Biochemist: Which surface does this minibinder cover? The target is a MarR family DNA-binding transcriptional regulator from Mesorhizobium.

Target sequence: MATSTEVLQTKTEDLLIGALLRVPAQAIQRRLIKELNAAGFDELRLPHMAVLQFPGPDGARPGTIAERAGMSKQAINQLLSSLEGYGYLVRSDIPGEGSARVVRSTERGHAAFWKMVDILHDIEEEWRAELGPERFAQLKALLFVVWDSPLAR

Starting binder: MNIAEAGAKYVAYKRGNPVSDRELDEMIRQFRFFRDYYRKRPAKPGDERRLEALEEALEDLEELRERRRRQ

Folding the sequences together gives this model.
């Protein structure tokens, strides 16, 4: 007798793992942008999400952000300039390091960042309810193994 | 270091991998940043688990940092 898991495995063997990952990821990204825009952050687009998450509480140098985002310094600097122009980020000096500068979030940047976190948690709770806590935890554990491996590099 | 990277580094640390002083400082700052937010906002489903995990990780990491500062 086939279980729900066995039936799901049979139906998914015809789909490549890339499609199985891409479609849900795109749905999350579309919802994130839609809800951020509705909450008053209507300048933000998908590339900005990749950057806005990296300054953290202490800020980050553009080169560090570029490396972590997997983008060229030129592409990152264009995104940073846009976010600065919209009032989400500022550049500031690093105390004791001469003319070196970091990118820091403004109060508006922090508000957008935390709204993004809230939306992502809401999405996770919906997935947890749909899949059940055990299957959701298993999915996250498997994704983490791949994420923290050479397969994701 | 963002929160996902800090979490992954903490998992690796608990499995016996080393953490540099710079990484330790960055992890503590990230975990405090999220802990403080979750303490301040109205509670959402899962926040108790998140806070408990963050507070446990911070206790471990802050103790490690204190030990290194005494050496």
């Amino acid at each position: 007798m086939a279980t729900s898991t066995e039936v799901l495995q049979t139906k998914t063997e015809d789909l490549l793992i890339g499609a199985l990952l891409r479609v849900p990821a795109q749905a999350i990204q579309r919802r994130l942008i839609k809800e951020l825009n509705a909450a008053g952050f209507d300048e933000l687009r998908l590339p900005h999400m990749a950057v806005l998450q990296f300054p953290g509480p202490d800020g980050a140098r553009p080169g560090t952000i570029a490396e972590r985002a997997g983008m060229s310094k030129q592409a990152i600097n264009q995104l940073l300039s846009s976010l600065e122009g919209y009032g989400y980020l500022v550049r500031s000096d690093i105390p004791g390091e001469g003319s070196a500068r970091v990118v820091r979030s403004t109060e508006r940047g922090h508000a957008a960042f935390w709204k993004m976190v809230d939306i992502l948690h809401d999405i996770e709770e919906e997935w947890r309810a749909e899949l059940g806590p055990e299957r959701f935890a298993q999915l996250k554990a498997l994704l983490f193994v791949v994420w923290d491996s050479p397969l994701a590099r | 270091m963002n929160i996902a990277e800090a979490g992954a580094k903490y998992v690796a640390y608990k499995r016996g991998n080393p953490v540099s002083d710079r990484e330790l400082d960055e992890m503590i700052r990230q975990f405090r940043f999220f802990r403080d937010y979750y303490r301040k906002r109205p509670a959402k489903p899962g926040d108790e688990r998140r806070l408990e995990a963050l507070e446990e990780a911070l206790e471990d990491l802050e103790e490690l940092r204190e030990r290194r500062r005494r050496q």

Structural biologist: It covers a mostly helical surface, where the target's hydrophobic F113, W114, V117, F144 and W147 accompany the polar D118, H121, D122 and E125. All structures and outcomes here are computed, and none has been measured. Each variant is compared with the template, meaning the best design so far.

Biochemist: Is F34M in the binder likely to harm binding?

Structural biologist: Yes, likely very harmful. F34, in helix 2, rests against the target's F113, W114 and V117, and with methionine the binder cannot be placed reliably. That patch may need a broad, rigid ring.

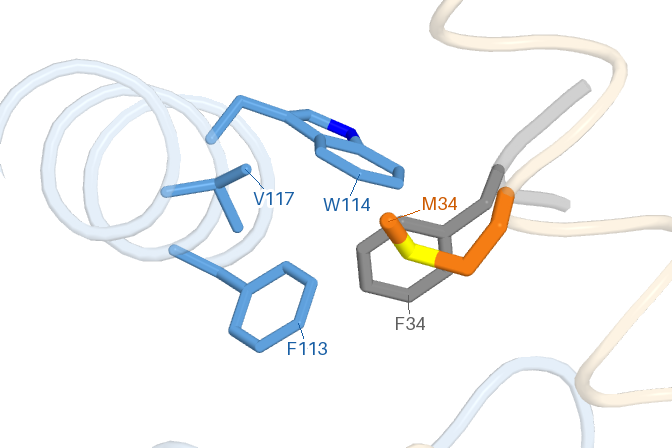
F34M is shown with target F113, W114 and V117, with the old side chain gray, the new one orange and target residues blue. Only one of the repeated predictions is pictured each time, with dashes for its possible hydrogen bonds; a bond that most other predictions lack is treated as absent in the text.

Biochemist: Would Y37F gain or lose affinity?

Structural biologist: It likely loses affinity. This helix 2 tyrosine lies against target W114 and hydrogen-bonds to target D118. Phenylalanine keeps W114 and reaches target V117, but has no hydroxyl for the aspartate, which may be the cost here.

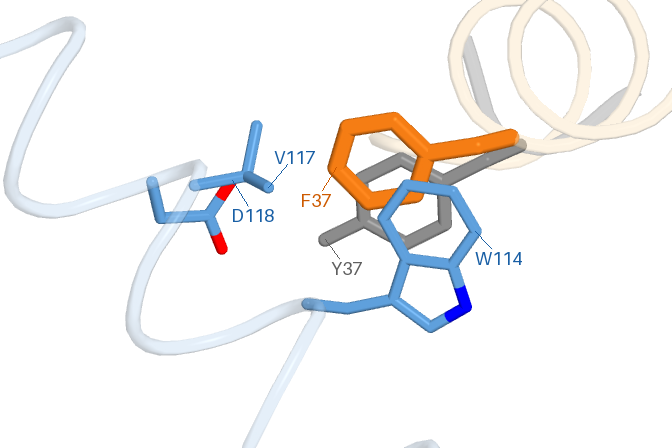
Y37F is shown with target W114, V117 and D118.

Biochemist: Does E26D+Y38S bind better or worse than the template?

Structural biologist: Worse, by prediction. In helix 2, E26 grazes target R68, while Y38 leans on target H121 and hydrogen-bonds to it. Neither new residue keeps a consistent contact. Serine may be too small, but the replacements aren't separated.

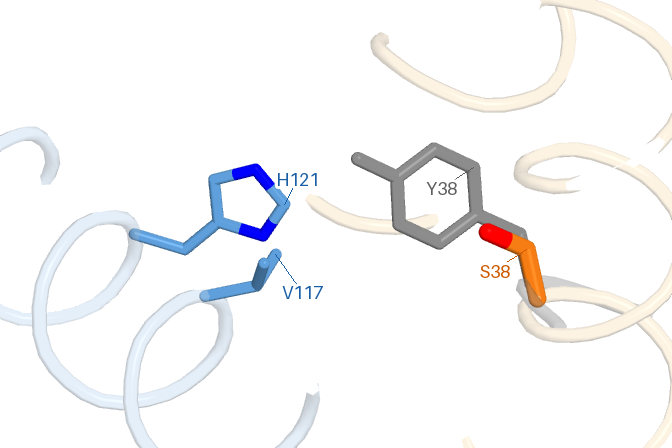
Y38S is shown with target V117 and H121.

Biochemist: Is E5Y+Y37K likely to be harmful?

Structural biologist: Yes, a large loss is predicted. Position 5, in helix 1, gives up its salt bridge to target R68. K37 still meets target W114 but, despite its positive charge, doesn't pair with target D118. Either replacement could be responsible.

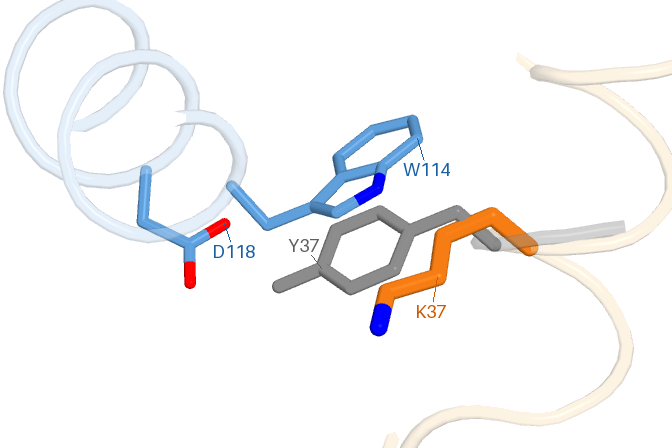
Y37K is shown with target W114 and D118.

Biochemist: Should M1W gain or lose affinity?

Structural biologist: It is expected to lose some. Both side chains only brush target R68 from the binder's N-terminus. The extra bulk finds no new partner, and binder E5 loses its bridge to R68, so tryptophan may disturb the fit nearby.

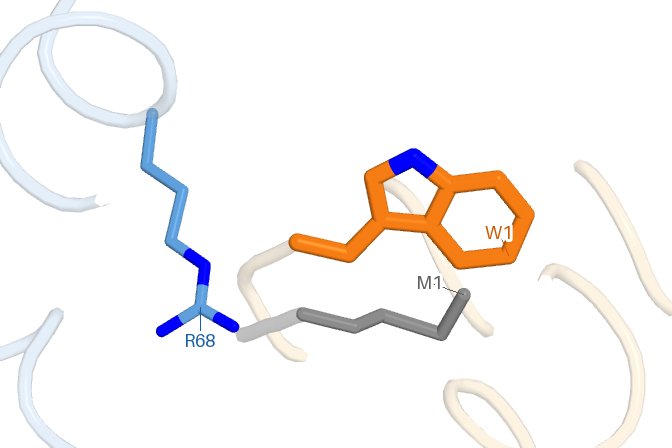
M1W is shown with target R68.

Biochemist: Is binding better or worse with E5R?

Structural biologist: Neither; predicted binding is about equal. Arginine trades the bridge to target R68 for one to target D148 and lies against target W147. Either charge apparently finds a partner here. The template remains the starting design.

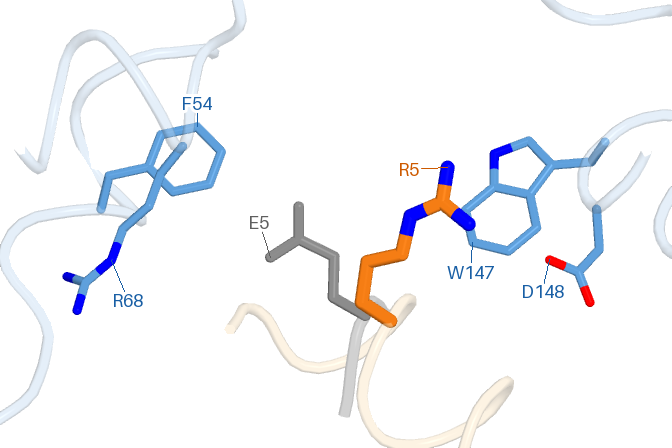
E5R is shown with target F54, R68, W147 and D148.

Biochemist: Is V11I+F33M likely to harm binding?

Structural biologist: No, it is likely beneficial, and it becomes the template. In helix 1, isoleucine reaches target F144, which valine didn't consistently touch. In helix 2, M33 keeps the target's P57 and W114 but lets go of its H110 and F113. Binder R49 also settles against target R128. Covering F144 may help, though neither replacement can be credited alone.

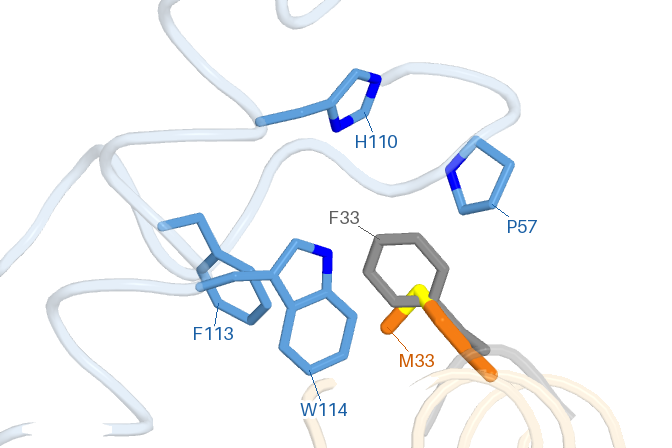
F33M is shown with target P57, H110, F113 and W114.

Biochemist: Would K44E gain or lose affinity?

Structural biologist: It likely loses a great deal. K44, in the loop after helix 2, forms a salt bridge with target D122, and the variant has no dependable bound arrangement. The target's acidic D118 and D122 plausibly repel glutamate.

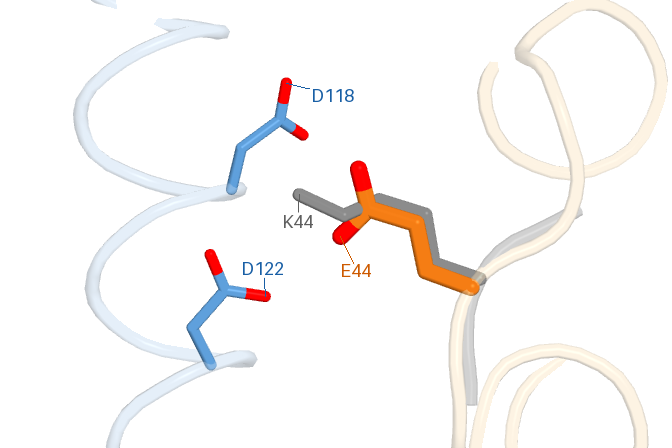
K44E is laid onto the earlier design's pose beside target D118 and D122.

Biochemist: Does R29K+Y37F leave binding better or worse?

Structural biologist: About equal in the prediction, so the template stays. In helix 2, R29 only skims target D58, whereas lysine forms a salt bridge with it and touches target P57. F37 again lacks the hydrogen bond to target D118, but binder K44 now pairs with that aspartate. These gains may offset the missing hydroxyl.

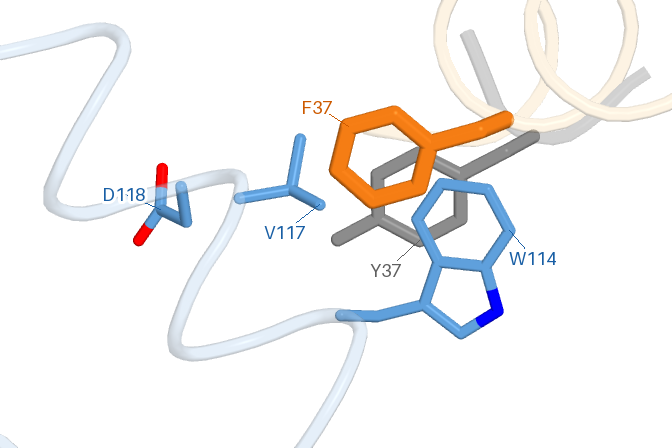
Y37F is shown with target W114, V117 and D118.

Biochemist: Is I11L likely to be harmful?

Structural biologist: No, likely neutral. Both isomers sit against target F144, suggesting that this hydrophobic contact tolerates either branching pattern. I11 stays.

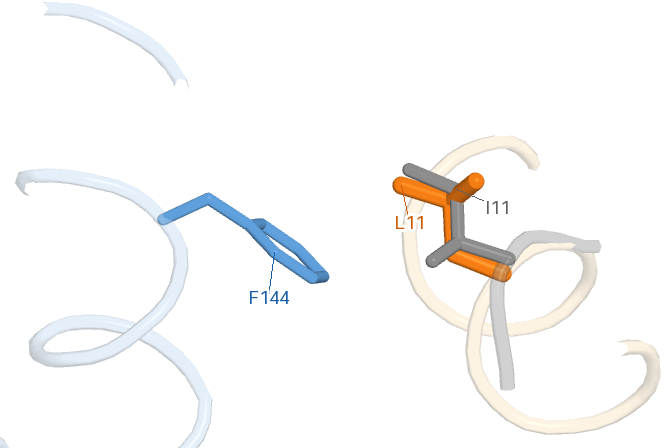
I11L is shown with target F144.

Biochemist: Should F34Y+R50W gain or lose affinity?

Structural biologist: Likely neither; predicted affinity holds. Y34 keeps the target's W114 and V117, though not its F113. In helix 3, W50 stays on target H121, adds target E124, and swaps arginine's salt bridge to target E125 for a hydrogen bond. Both seem to preserve much of the old role, but neither is carried forward.

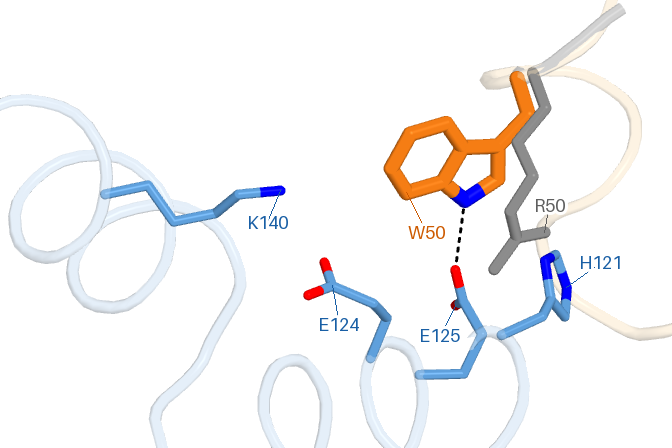
R50W is shown with target H121, E124, E125 and K140.

Biochemist: Is A4D better or worse than the template?

Structural biologist: Neither; computed binding is similar, and A4 stays. Both residues make only glancing contact from helix 1 with target W147, so the new charge probably escapes burial.

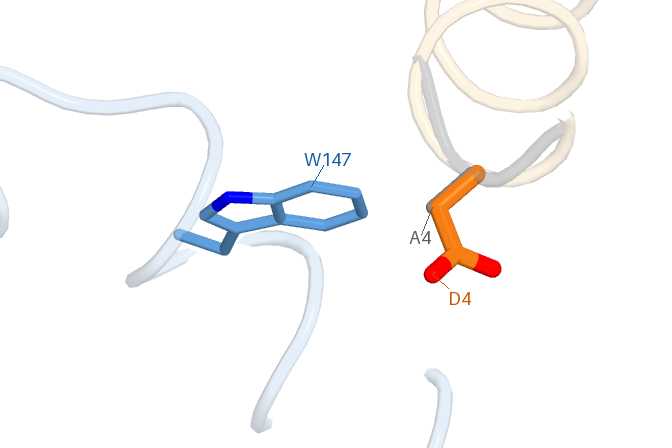
A4D is shown with target W147.

Biochemist: Is R49E likely to harm binding?

Structural biologist: Yes, likely harmful. R49, in helix 3, forms a salt bridge with target E125 and lies along target R128 despite their like charges. Glutamate engages neither, and binder R50 loses its own bridge to E125. Pairing with that acid seems to matter more than complementing R128.

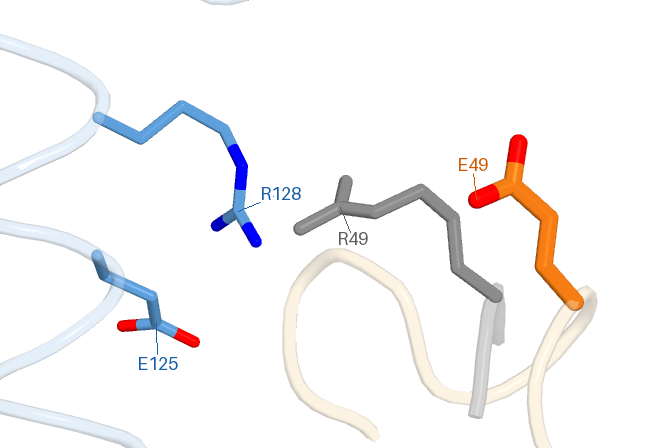
R49E is shown with target E125 and R128.

Biochemist: Would V19I gain or lose affinity?

Structural biologist: Affinity is expected to hold. This binder loop position has no lasting target contact with either residue. The bridge from binder E5 to target R68 drops out without evident cost, and the template is unchanged.

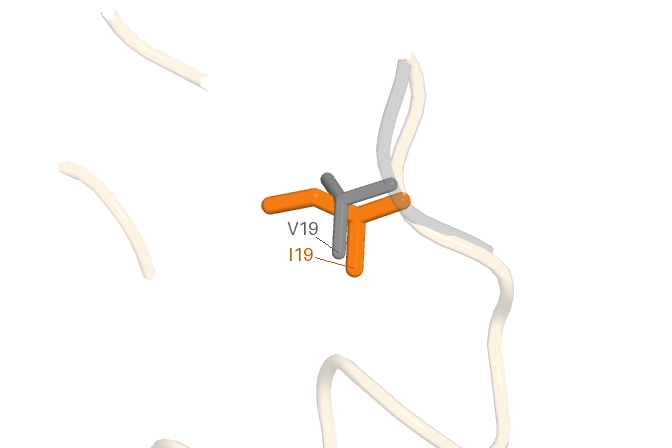
V19I is shown with no target residue near enough to draw.

Biochemist: Does R29H+Y38L bind better or worse?

Structural biologist: Far worse, as modelled. H29 touches target P57 instead of grazing target D58. L38 loses tyrosine's hydrogen bond to target H121 and scarcely reaches it, while binder K44 gains contact with target D118. This variant alone can't apportion the loss.

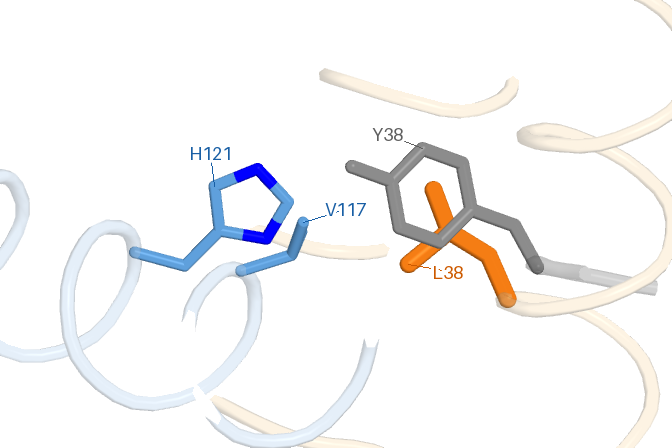
Y38L is shown with target V117 and H121.

Biochemist: Is Y38L alone likely to be harmful?

Structural biologist: No, likely beneficial, and it joins the template. Leucine again largely withdraws from target H121, but now the binder's loop residue R41 hydrogen-bonds to that histidine, and binder K44 rests on target D118. Leucine may make room for the loop while retaining hydrophobic bulk that serine lacks. This implicates R29H in the previous loss, at least alongside L38, though its contacts don't show why.

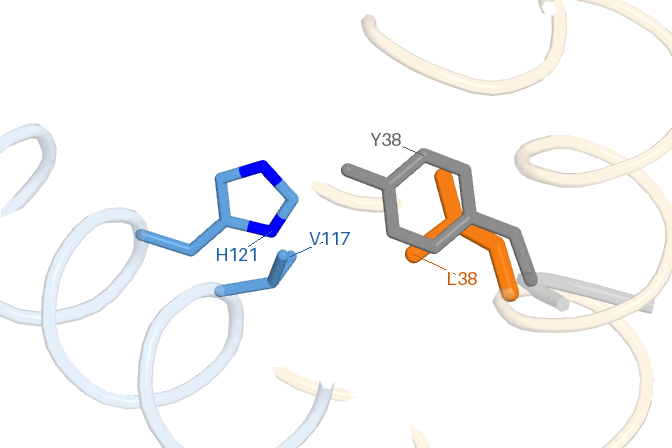
Y38L is shown with target V117 and H121.

Biochemist: Should A4F+E5Y gain or lose affinity?

Structural biologist: A large loss is predicted. F4 reaches target L120, while Y5 gives up the bridge to target R68 and just brushes target F54. Binder A8 comes off target F144, and binder F34 off target F113. Together, the bulky rings may shift how helix 1 sits.

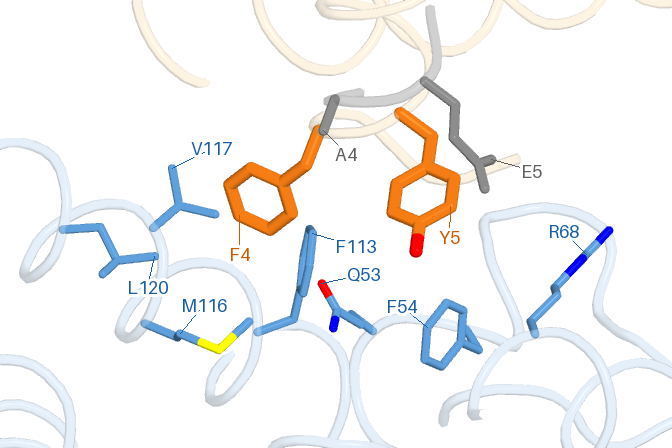
A4F+E5Y is shown with target residues including F54, R68, F113 and L120.

Biochemist: Does I3L+P45D leave binding better or worse?

Structural biologist: Far worse, by prediction. Position 3, in helix 1, has no stable target contact either way. In the loop, P45 grazes target E125, whereas aspartate presses against it, and binder F34 loses the target's F113 and V117. Charge repulsion or the loss of proline's rigidity could explain this, though I3L may contribute.

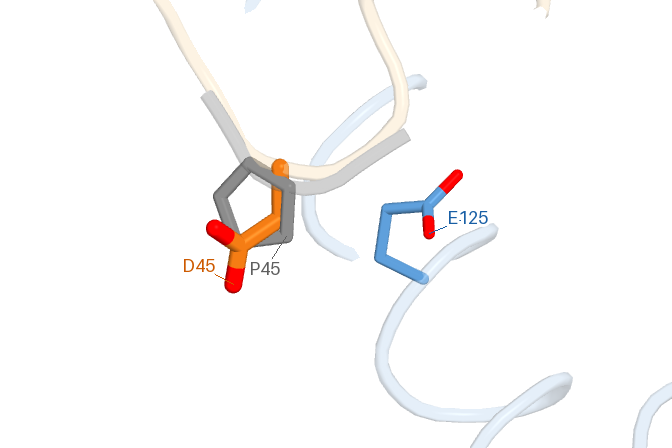
P45D is shown with target E125.

Biochemist: Which design comes out best overall?

Structural biologist: The one carrying V11I+F33M+Y38L, which has a confidently modelled interface and is predicted to bind far better than the start.

Final binder: MNIAEAGAKYIAYKRGNPVSDRELDEMIRQFRMFRDYLRKRPAKPGDERRLEALEEALEDLEELRERRRRQ

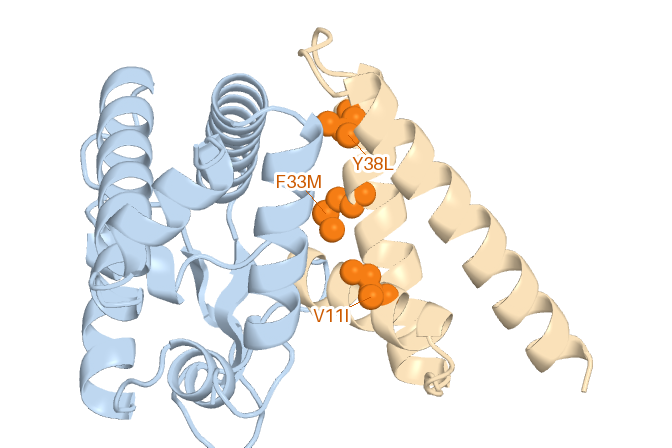
The whole final complex is shown with the target pale blue, the binder pale orange and side chains that differ from the start as orange spheres.

Biochemist: What does this target want from a binder?

Structural biologist: The predictions favor hydrophobic cover for its aromatic patches and positive charge facing its acids. In helix 1, that means A8 against the target's F144 and W147, with isoleucine or leucine at 11 also on F144. In helix 2, they favor an aromatic ring at 34 over the target's W114 and V117, and tyrosine at 37 to hydrogen-bond to its D118. Leucine is preferred at 38, and methionine at 33 is supported in company with V11I. Farther along, the binder's R41, K44, R49 and R50 complement the target's D118, D122 and E125, although W50 is tolerated alongside Y34.

They disfavor glutamate at binder positions 44 and 49, methionine at 34 and tryptophan at 1. Tyrosine at 5, phenylalanine at 4, histidine at 29, lysine at 37, serine at 38 and aspartate at 45 also look risky, though each appears only in a combined variant.